A tryptophan in a loop of the target was the most distinctive residue of this site, with charged and polar side chains around it. The target was the Zn-dependent peptidase ImmA (M78 family) from Halanaerobiales, possibly a single domain of it, and the binder was a 64-residue minibinder. All structures and binding outcomes here were predictions from modeled interfaces, not measurements.

Target sequence: MKVAEVIAKNLKELQDEFNLNQTEMGEIIGVTRQTFAKYLDGERVMDSGKLYKLARYFDKEIDFFLSEKTKREKISFMFRADDPENNFDDKLKNKIAKKFKLYHEIIELSDDPVKDYLPEEYKLKIEGNELNKKEKTAIEKIAEKQRRYMWVDDALNINIFTLFEENNINVIAQEIKDANLDAVSAYSEDKGAYIFINDSRDIPEERKIFSAVHELGHLILHRDQYSKDINELKYANTRIKDIREKAADHFAMAFLVPAKVLKNYDYYFDGYIDLDLIIEKKKEFGVSAKSLIMTLNKYGYIDGKILGALFKKLKEAGYDKKEPEPRDYIRKNEKLFALVRKLVIKEKITINKAAEVLNISVLEMRKLAKKWKNYEYRTA

Starting binder: SIRELIQFKARELLGKRDFSKLHRFMQEFRKVEDIEDDEELLRAAKKIMKELFPEFFEEFEKML

The two are predicted to dock like this:
């Protein structure tokens, strides 16, 4: 195969993998759509300067573009952010996609692949611009089924990050500074399910928990969207996007605060509900104060007048931007850390690769590797 | 319930030690976890642990 044809094939693969059109691909290297089309047709050989720009952009070696490839699987994912149009650029997409690819490579190298039995998906038709009572009840039943599936049943305030890892959902929690991004998920039939959590110290743990379960909601309710939808977020019909987000929010609420369990709290919520009660009880569920108030409203324990009064009291107490009595930091990345540890001890990956995967300095990784090898000699 | 006891003990035994082993036990146990007879359910759980992870079987049996 000629060099121009090999490059064109690899460009098409990247275009498909990242769901980029010819205009967008051309913008990366400073050419028009027409000129980029000539590279795709093999009519023009791309010079090394343009190849280096693509290599930097996609975090590839230049040799990637020059090598003949077998099939390359696409990881599609759905983003969650306060405002996706403001928080979702191509650089951020590629950074997160790389993290998911690195994790998948670690799974493949581990000789312990867990490719089978993701949590069951549920295709729920939503007819309007809002969730009606029938649709809400269906989502609540799906959340109850998922709690039973994950061996949670009625337990509260569980470590959902470890819970997801026990159930073949791969979790990566790392800080991305100056990004208005809470969480994002990815899925493919062959590579499985992934959730990225922004583990910034500025984000309370209750919000990280909710964001993770919200992404589980997408993995359960919107799984078919992952194969098509990564770039639909650029041009999304805000109505369709809003209803999917509302469904995932309702799933997260029902998963974290099940109606069945909340009935045991009727004594507390049958009378006057003050802010101190909310702050006390939110800790028992492991949710934010705002989330508990919204949950009580959605289940009919409080009306909109009481909801508004409680939110006003939160603001007056200084809790509109700050979580009251926030929970302690929850250790994350337990599965990824365990897999990398095994591979480093067996010398199946380099220290540099392990440091990249764990998002730590090479110096810190060397210290960890030394500790791991000393422990193994002592216990072997 | 006996189902919940088995689940708790399996998670305690296998949990953070090896996520893949817990996941495999969960997959096999889900096939039988709705057995209503407690004695039959216990036998099924022990059989699964013995077949998948015989190195943990004695400890698992003691926990039950």
């Amino acid at each position: 195969m000629k060099v121009a044809e090999v490059i064109a094939k690899n460009l098409k693969e990247l275009q498909d993998e990242f769901n980029l059109n010819q205009t967008e691909m051309g913008e990366i290297i400073g050419v028009t759509r027409q000129t980029f089309a000539k590279y795709l047709d093999g009519e023009r050989v791309m010079d090394s300067g343009k190849l280096y720009k693509l290599a930097r952009y996609f975090d590839k070696e230049i040799d990637f573009f020059l090598s003949e490839k077998t099939k390359r699987e696409k990881i599609s994912f759905m983003f969650r952010a306060d405002d996706p149009e403001n928080n979702f650029d191509d650089k951020l997409k590629n950074k997160i996609a790389k993290k998911f690819k690195l994790y998948h490579e670690i799974i493949e190298l581990s000789d312990d692949p867990v490719k089978d039995y993701l949590p069951e998906e549920y295709k729920l038709k939503i007819e309007g611009n809002e969730l009606n009572k029938k649709e809400k009840t269906a989502i609540e039943k799906i959340a109850e089924k998922q709690r039973r599936y994950m061996w949670v049943d009625d337990a509260l305030n569980i470590n959902i990050f470890t819970l997801f890892e026990e159930n073949n959902i791969n979790v990566i929690a790392q800080e991305i500074k100056d990004a208005n991004l809470d969480a994002v998920s990815a899925y493919s039939e062959d590579k499985g399910a992934y959730i990225f959590i922004n583990d910034s110290r500025d984000i309370p743990e209750e919000r990280k928990i909710f964001s993770a379960v919200h992404e589980l909601g997408h993995l359960i309710l919107h799984r078919d969207q992952y194969s098509k939808d990564i770039n639909e977020l650029k041009y999304a019909n805000t109505r369709i996007k809003d209803i999917r987000e509302k469904a995932a929010d309702h799933f997260a609420m029902a998963f974290l605060v099940p109606a069945k369990v909340l009935k045991n709290y009727d004594y507390y919520f049958d009378g006057y509900i003050d802010l101190d009660l909310i702050i006390e009880k939110k800790k028992e569920f492991g949710v934010s104060a705002k989330s508990l108030i919204m949950t009580l409203n959605k289940y009919g324990y409080i009306d909109g007048k009481i909801l508004g009064a409680l939110f006003k009291k939160l603001k007056e107490a200084g809790y509109d931007k700050k979580e009251p009595e926030p929970r302690d930091y929850i250790r994350k990345n337990e599965k990824l850390f365990a897999l990398v540890r095994k591979l480093v001890i067996k010398e199946k990956i380099t220290i540099n690769k392990a440091a990249e995967v764990l998002n730590i300095s090479v110096l810190e990784m060397r210290k960890l590797a030394k500790k791991w090898k000393n422990y193994e000699y002592r216990t072997a | 319930s006996i189902r919940e006891l088995i689940q708790f003990k399996a998670r305690e035994l296998l949990g953070k030690r090896d996520f893949s082993k817990l996941h495999r036990f969960m997959q096999e146990f889900r096939k039988v976890e709705d057995i209503e007879d407690d004695e039959e359910l216990l036998r099924a759980a022990k059989k699964i642990m013995k077949e998948l992870f015989p190195e943990f079987f004695e400890e698992f049996e003691k926990m039950l």

The binder's first two helices lay against that tryptophan, Trp151, and against target residues 165 to 168. A script chose the replacements, and each mutant was made from the best design so far and compared with it.

The first mutant was p.Arg3Asn, in helix 1. The binder's Arg3 formed a salt bridge with the target's Asp153 while sitting near the like charge of Arg148. Predicted affinity decreased sharply, and the model could not place the mutant with confidence. Short, neutral asparagine cannot form a salt bridge, and that loss probably outweighed any relief from repulsion.

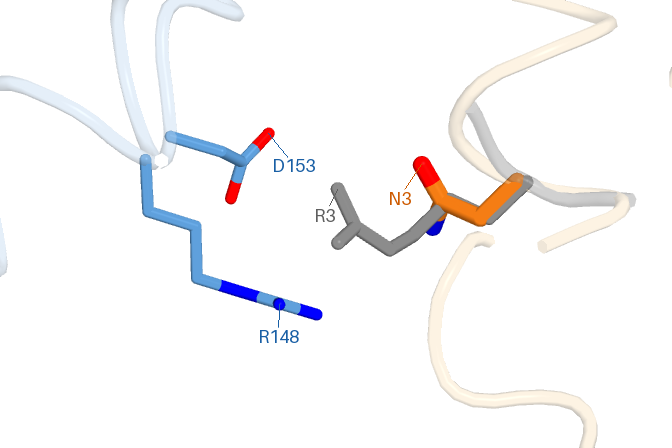
The p.Arg3Asn mutant laid onto the earlier design's pose near Arg148 and Asp153, with the old side chain gray, the new one orange and target residues blue. The close-ups each come from a single predicted structure, whose polar contacts are dashed; the text counts only contacts that most of the models share.

In helix 2, p.Met26Thr replaced a methionine that rested against the target's Met150 and Trp151. Computed binding went down steeply, leaving no reliable pose. Threonine is short and branches close to the backbone, so it probably could not reach the tryptophan, and it also suits a helix less well.

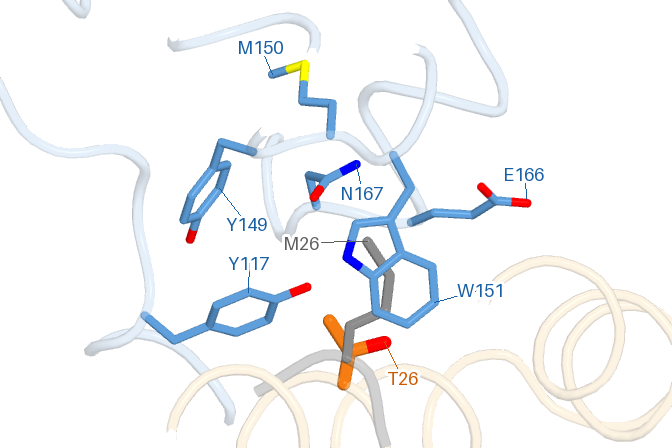
The p.Met26Thr replacement with target residues including Met150, Trp151 and Asn167.

The mutant p.Glu4Gln changed a helix 1 glutamate that lay close to another negative charge, the target's Asp153. This was predicted to improve binding, and Gln4 was carried forward. The glutamine made only marginal contact with Asp153, so the gain likely came from removing repulsion while keeping a side chain of similar size.

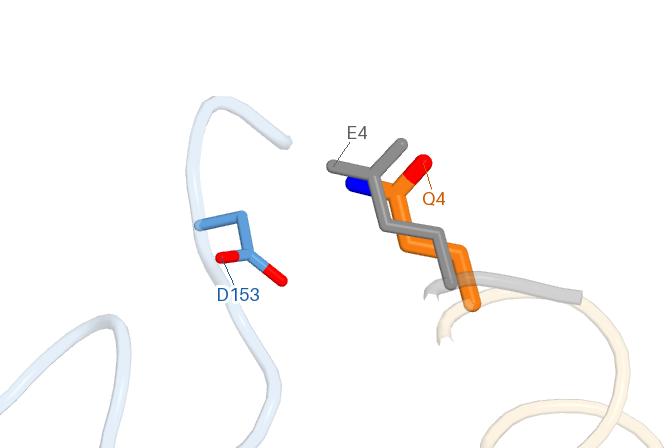
The p.Glu4Gln replacement beside the target's Asp153.

With p.Arg11Ile, the change fell on a helix 1 arginine that hydrogen-bonded to the backbone of the target's Met150 and Trp151, lay against Trp151 and Glu166, and formed a salt bridge with Glu166. The mutant was far less likely to bind, by the model, and its placement was uncertain. Isoleucine offers neither the charge nor the hydrogen-bond donors of arginine, which probably explained the loss.

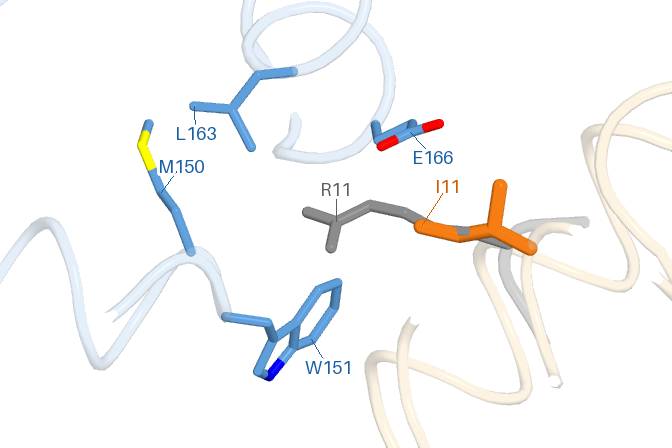
The p.Arg11Ile replacement with the target's Met150, Trp151, Leu163 and Glu166.

Next came p.His23Tyr in helix 2, where the histidine hydrogen-bonded to the backbone of the target's Glu166 and touched Asn168. Predicted affinity increased, and Tyr23 joined Gln4 in the best design so far. The tyrosine lay against the target's Val114, Tyr117, Asn167 and Asn168 and hydrogen-bonded to the backbone of Tyr117. Its larger ring apparently bridged two stretches of the target while still offering a polar group.

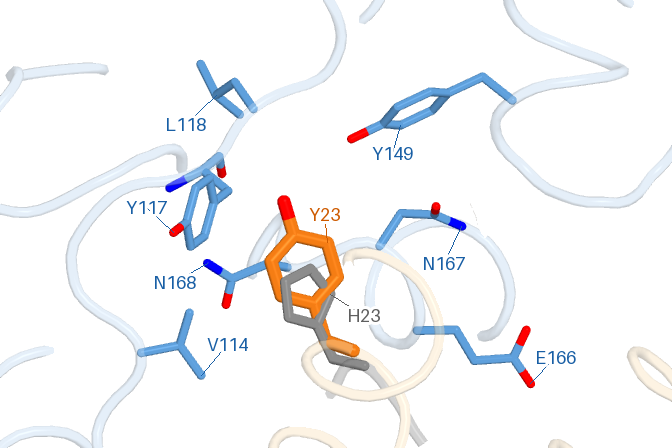
The p.His23Tyr replacement among target residues including Val114, Tyr117, Asn167 and Asn168.

The replacement p.Gln7Asn shortened, by one methylene group, a helix 1 side chain that leaned on the target's Trp151. It was expected to hurt considerably. Asn7 still touched Trp151, and the binder's Arg3 and Tyr23 gained contacts, but its Ala10 and Arg11 came away from the tryptophan. The shorter side chain may have altered how the helix sat on the ring, and asparagine is also a poorer helix former.

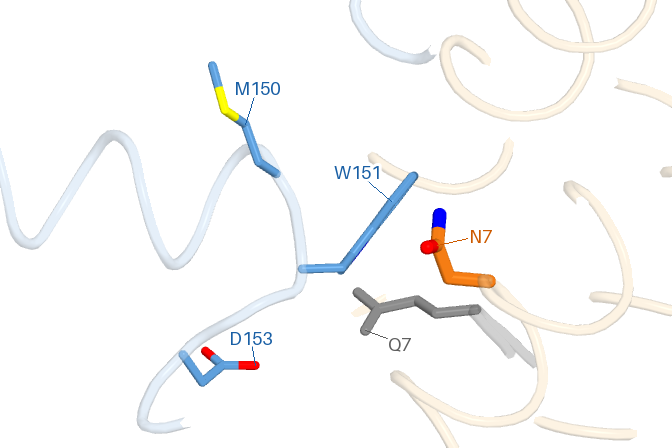
The p.Gln7Asn replacement with the target's Met150, Trp151 and Asp153.

In the loop after helix 2, p.Asp34Tyr replaced an aspartate that formed a salt bridge with the target's Arg148. Computed binding fell a long way, and no trustworthy pose emerged. A bulky, neutral ring could not reproduce the charge pairing, which may have held this edge of the interface in place.

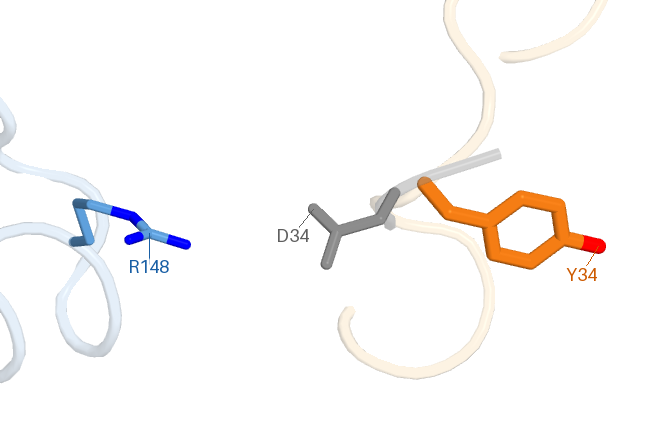
The p.Asp34Tyr replacement beside the target's Arg148.

The mutant p.Arg11Trp put a large aromatic residue where the binder's arginine touched the target's Trp151, bonded to the backbone there and paired with Glu166. It was predicted to impair binding severely, and the model settled on no dependable arrangement. As with isoleucine, the positive charge was gone, and bulk did not appear to substitute for it.

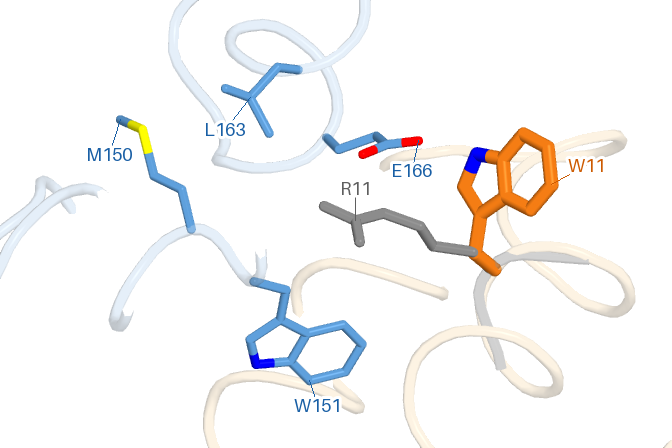
The p.Arg11Trp mutant laid onto the earlier design's pose, with the target's Met150, Trp151, Leu163 and Glu166.

Position 26 was changed again in p.Met26Lys, at a stage when the methionine touched only the target's Trp151. Computed binding went up, and Lys26 was kept alongside Gln4 and Tyr23. The lysine still lay on Trp151 and added a hydrogen bond to the target's Asn167. The binder's Ser20 and Tyr23 reached the target's Pro113, and Tyr23 bonded to the backbone of Glu165, although Ala10 left Trp151 and Arg11 lost its backbone hydrogen bonds. Taken with the threonine result, this suggested that the position needed a long, unbranched chain, with a polar tip as a bonus.

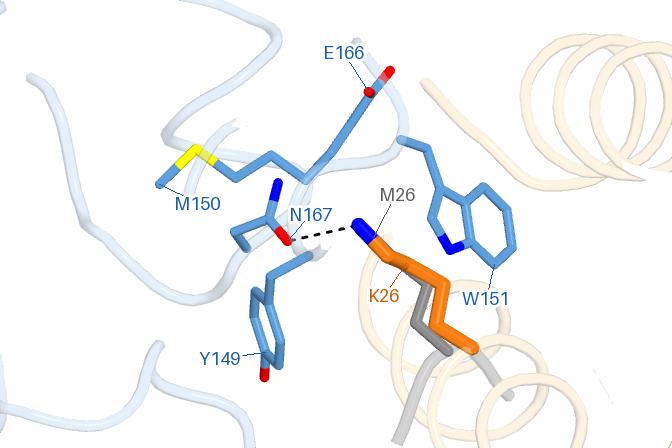
The p.Met26Lys replacement with target residues including Trp151, Glu166 and Asn167.

On this new background, p.Arg11Trp was repeated, with the arginine now resting on the target's Trp151 and Glu166 and still forming its salt bridge. Predicted affinity decreased, though less drastically than before. Trp11 hydrogen-bonded to Glu166, and the binder's Ala10 and Leu22 met Trp151, but contacts with the target's Glu334 and Lys342 were lost. A neutral hydrogen bond seemed a poor trade for a charge pair, in line with the earlier mutants at this position.

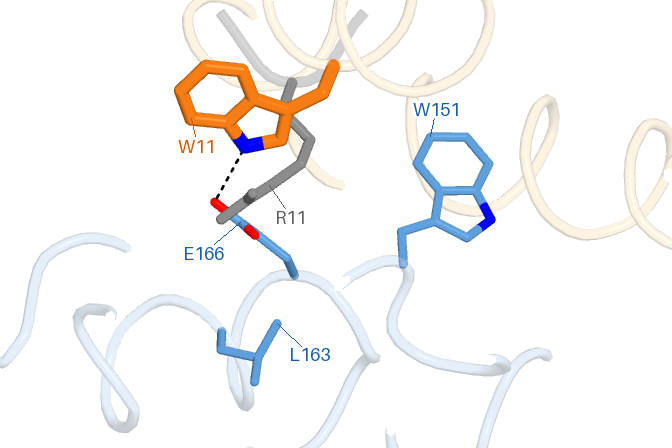
The p.Arg11Trp replacement with the target's Trp151, Leu163 and Glu166.

In p.Phe29Asn, a small polar residue took the place of a helix 2 phenylalanine that sat against the target's Trp151. By the model, this mutant was much less likely to bind. Asn29 still touched the tryptophan, but neighboring contacts shifted: among other changes, the binder's Arg11 left Trp151, and its Phe19 left the target's Glu166 and Glu334. An amide probably could not supply the broad, flat surface of an aromatic ring.

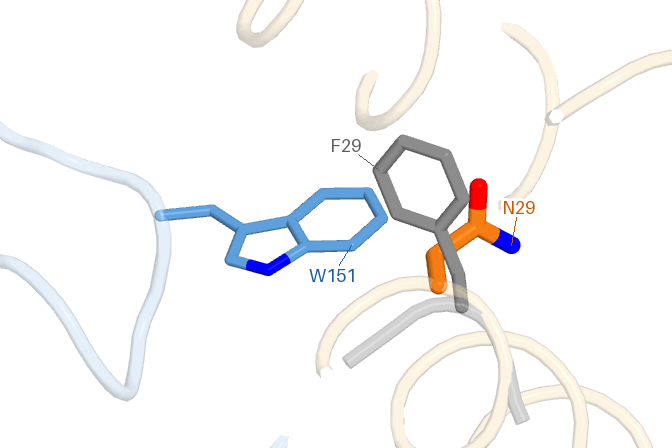
The p.Phe29Asn replacement beside the target's Trp151.

The replacement p.Glu33Arg reversed the charge of a binder loop residue that hydrogen-bonded to the target's Trp151. The model expected it to hurt badly. Arg33 formed a salt bridge with the target's Asp153 and bonded to the backbone of Arg148, but it also pressed against that arginine's positive side chain. The bond to Trp151 disappeared, as did the salt bridge from the binder's Arg3, so the new arginine seemed merely to take over an existing partner while giving up a useful bond.

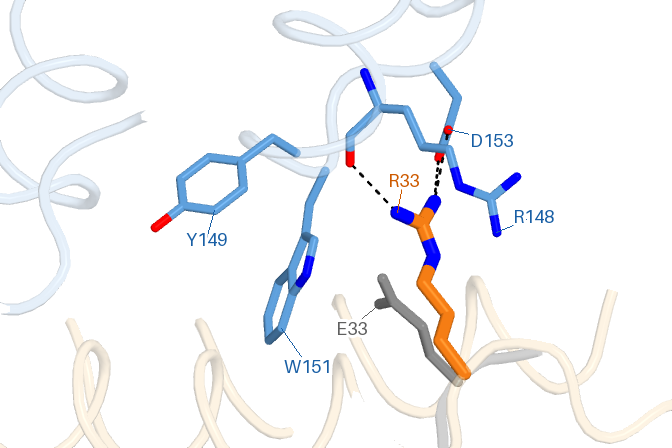
The p.Glu33Arg replacement with the target's Arg148, Tyr149, Trp151 and Asp153.

Between helices 1 and 2, p.Arg17Lys changed a residue whose backbone hydrogen-bonded to the target's Lys342. Predicted affinity was essentially unchanged, and Arg17 was retained. Lys17 had no persistent contact with the target, and the binder's Arg11 no longer lay against Glu166, though it kept the salt bridge. The arginine side chain at position 17 had probably contributed little that lysine could not.

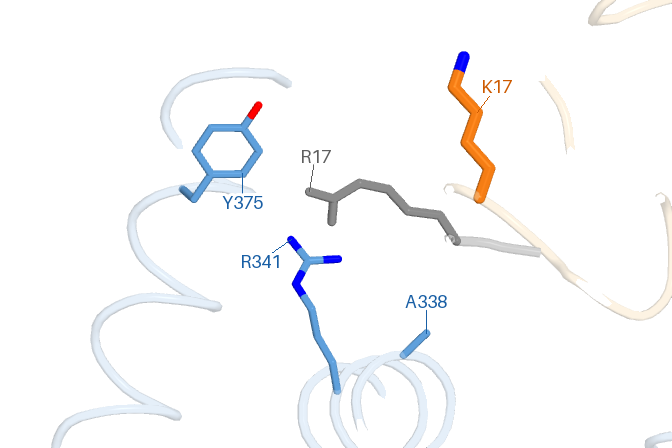
The p.Arg17Lys replacement near the target's Ala338, Arg341 and Tyr375.

With p.Phe29Met, a flexible hydrophobic chain replaced the binder's ring against the target's Trp151. Computed binding dropped heavily. Met29 also touched Trp151 and nothing else changed, so the contacts alone did not explain the result. Since asparagine fared similarly, the size and rigidity of phenylalanine may have mattered more than hydrophobicity alone.

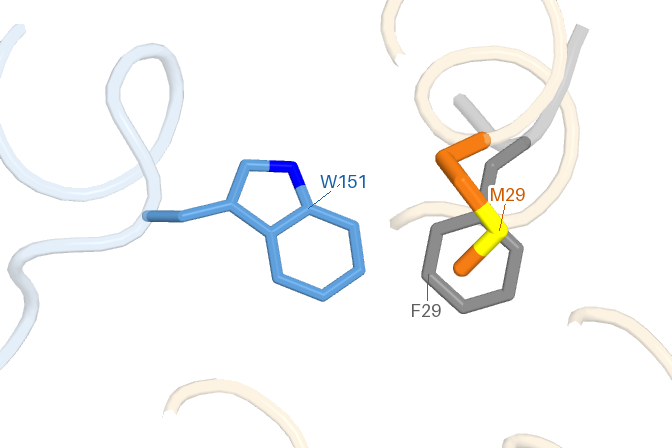
The p.Phe29Met replacement beside the target's Trp151.

The mutant p.Gln27Trp enlarged a helix 2 residue that rested on the target's Tyr117. It was predicted to impair binding greatly. Trp27 touched both Tyr117 and Leu118, but the binder's Tyr23 lost its contact with the target's Pro113 and its hydrogen bonds to Lys335 and the backbone of Glu165. The binder's Asp18 also came near the like charge of the target's Asp112. The bulky ring may have displaced Tyr23, one helical turn away.

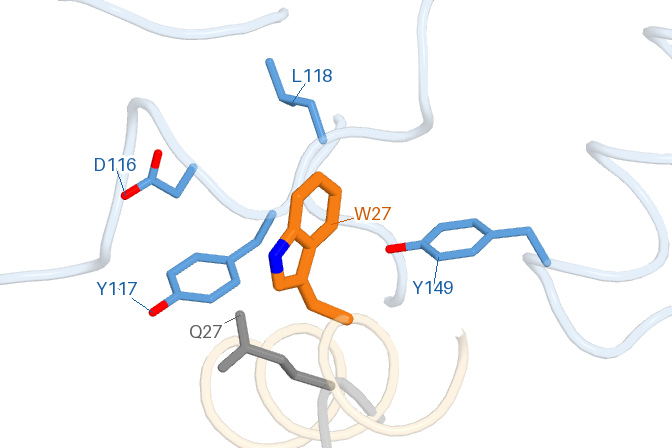
The p.Gln27Trp replacement with the target's Asp116, Tyr117, Leu118 and Tyr149.

The best design overall was p.Glu4Gln + p.His23Tyr + p.Met26Lys. It had a confidently modeled interface and was predicted to bind far better than the starting design.

Final binder: SIRQLIQFKARELLGKRDFSKLYRFKQEFRKVEDIEDDEELLRAAKKIMKELFPEFFEEFEKML

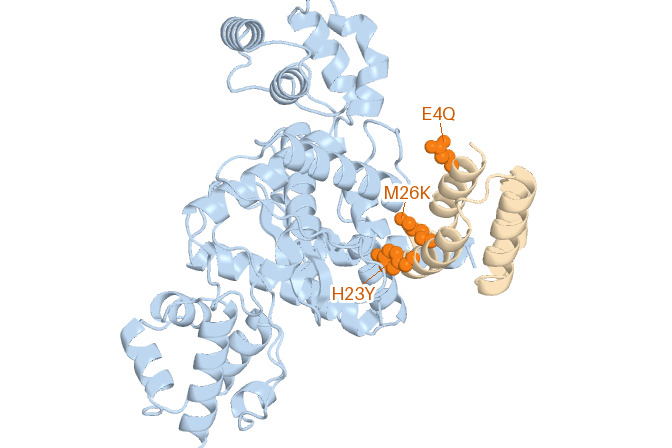
The whole final complex, with the target pale blue, the binder pale orange and the side chains that differ from the start as orange spheres.

Overall, the predictions favored a binder that enclosed the target's Trp151 with an aromatic ring at position 29, glutamine at 7, a long chain such as lysine at 26 and a hydrogen-bond acceptor at 33. Around this center they favored matched charges, pairing the binder's Arg3, Arg11 and Asp34 with the target's Asp153, Glu166 and Arg148, respectively, and leaving position 4 neutral. Tyrosine suited position 23, between the target's Tyr117 and residues 165 to 168. The binder's Phe19, Phe25 and Arg30 also made contacts but were not varied, and position 17 tolerated lysine. The changes to avoid, by the model, were smaller side chains against Trp151, loss of those salt bridges, a positive charge at 33 and a bulky ring at 11 or 27.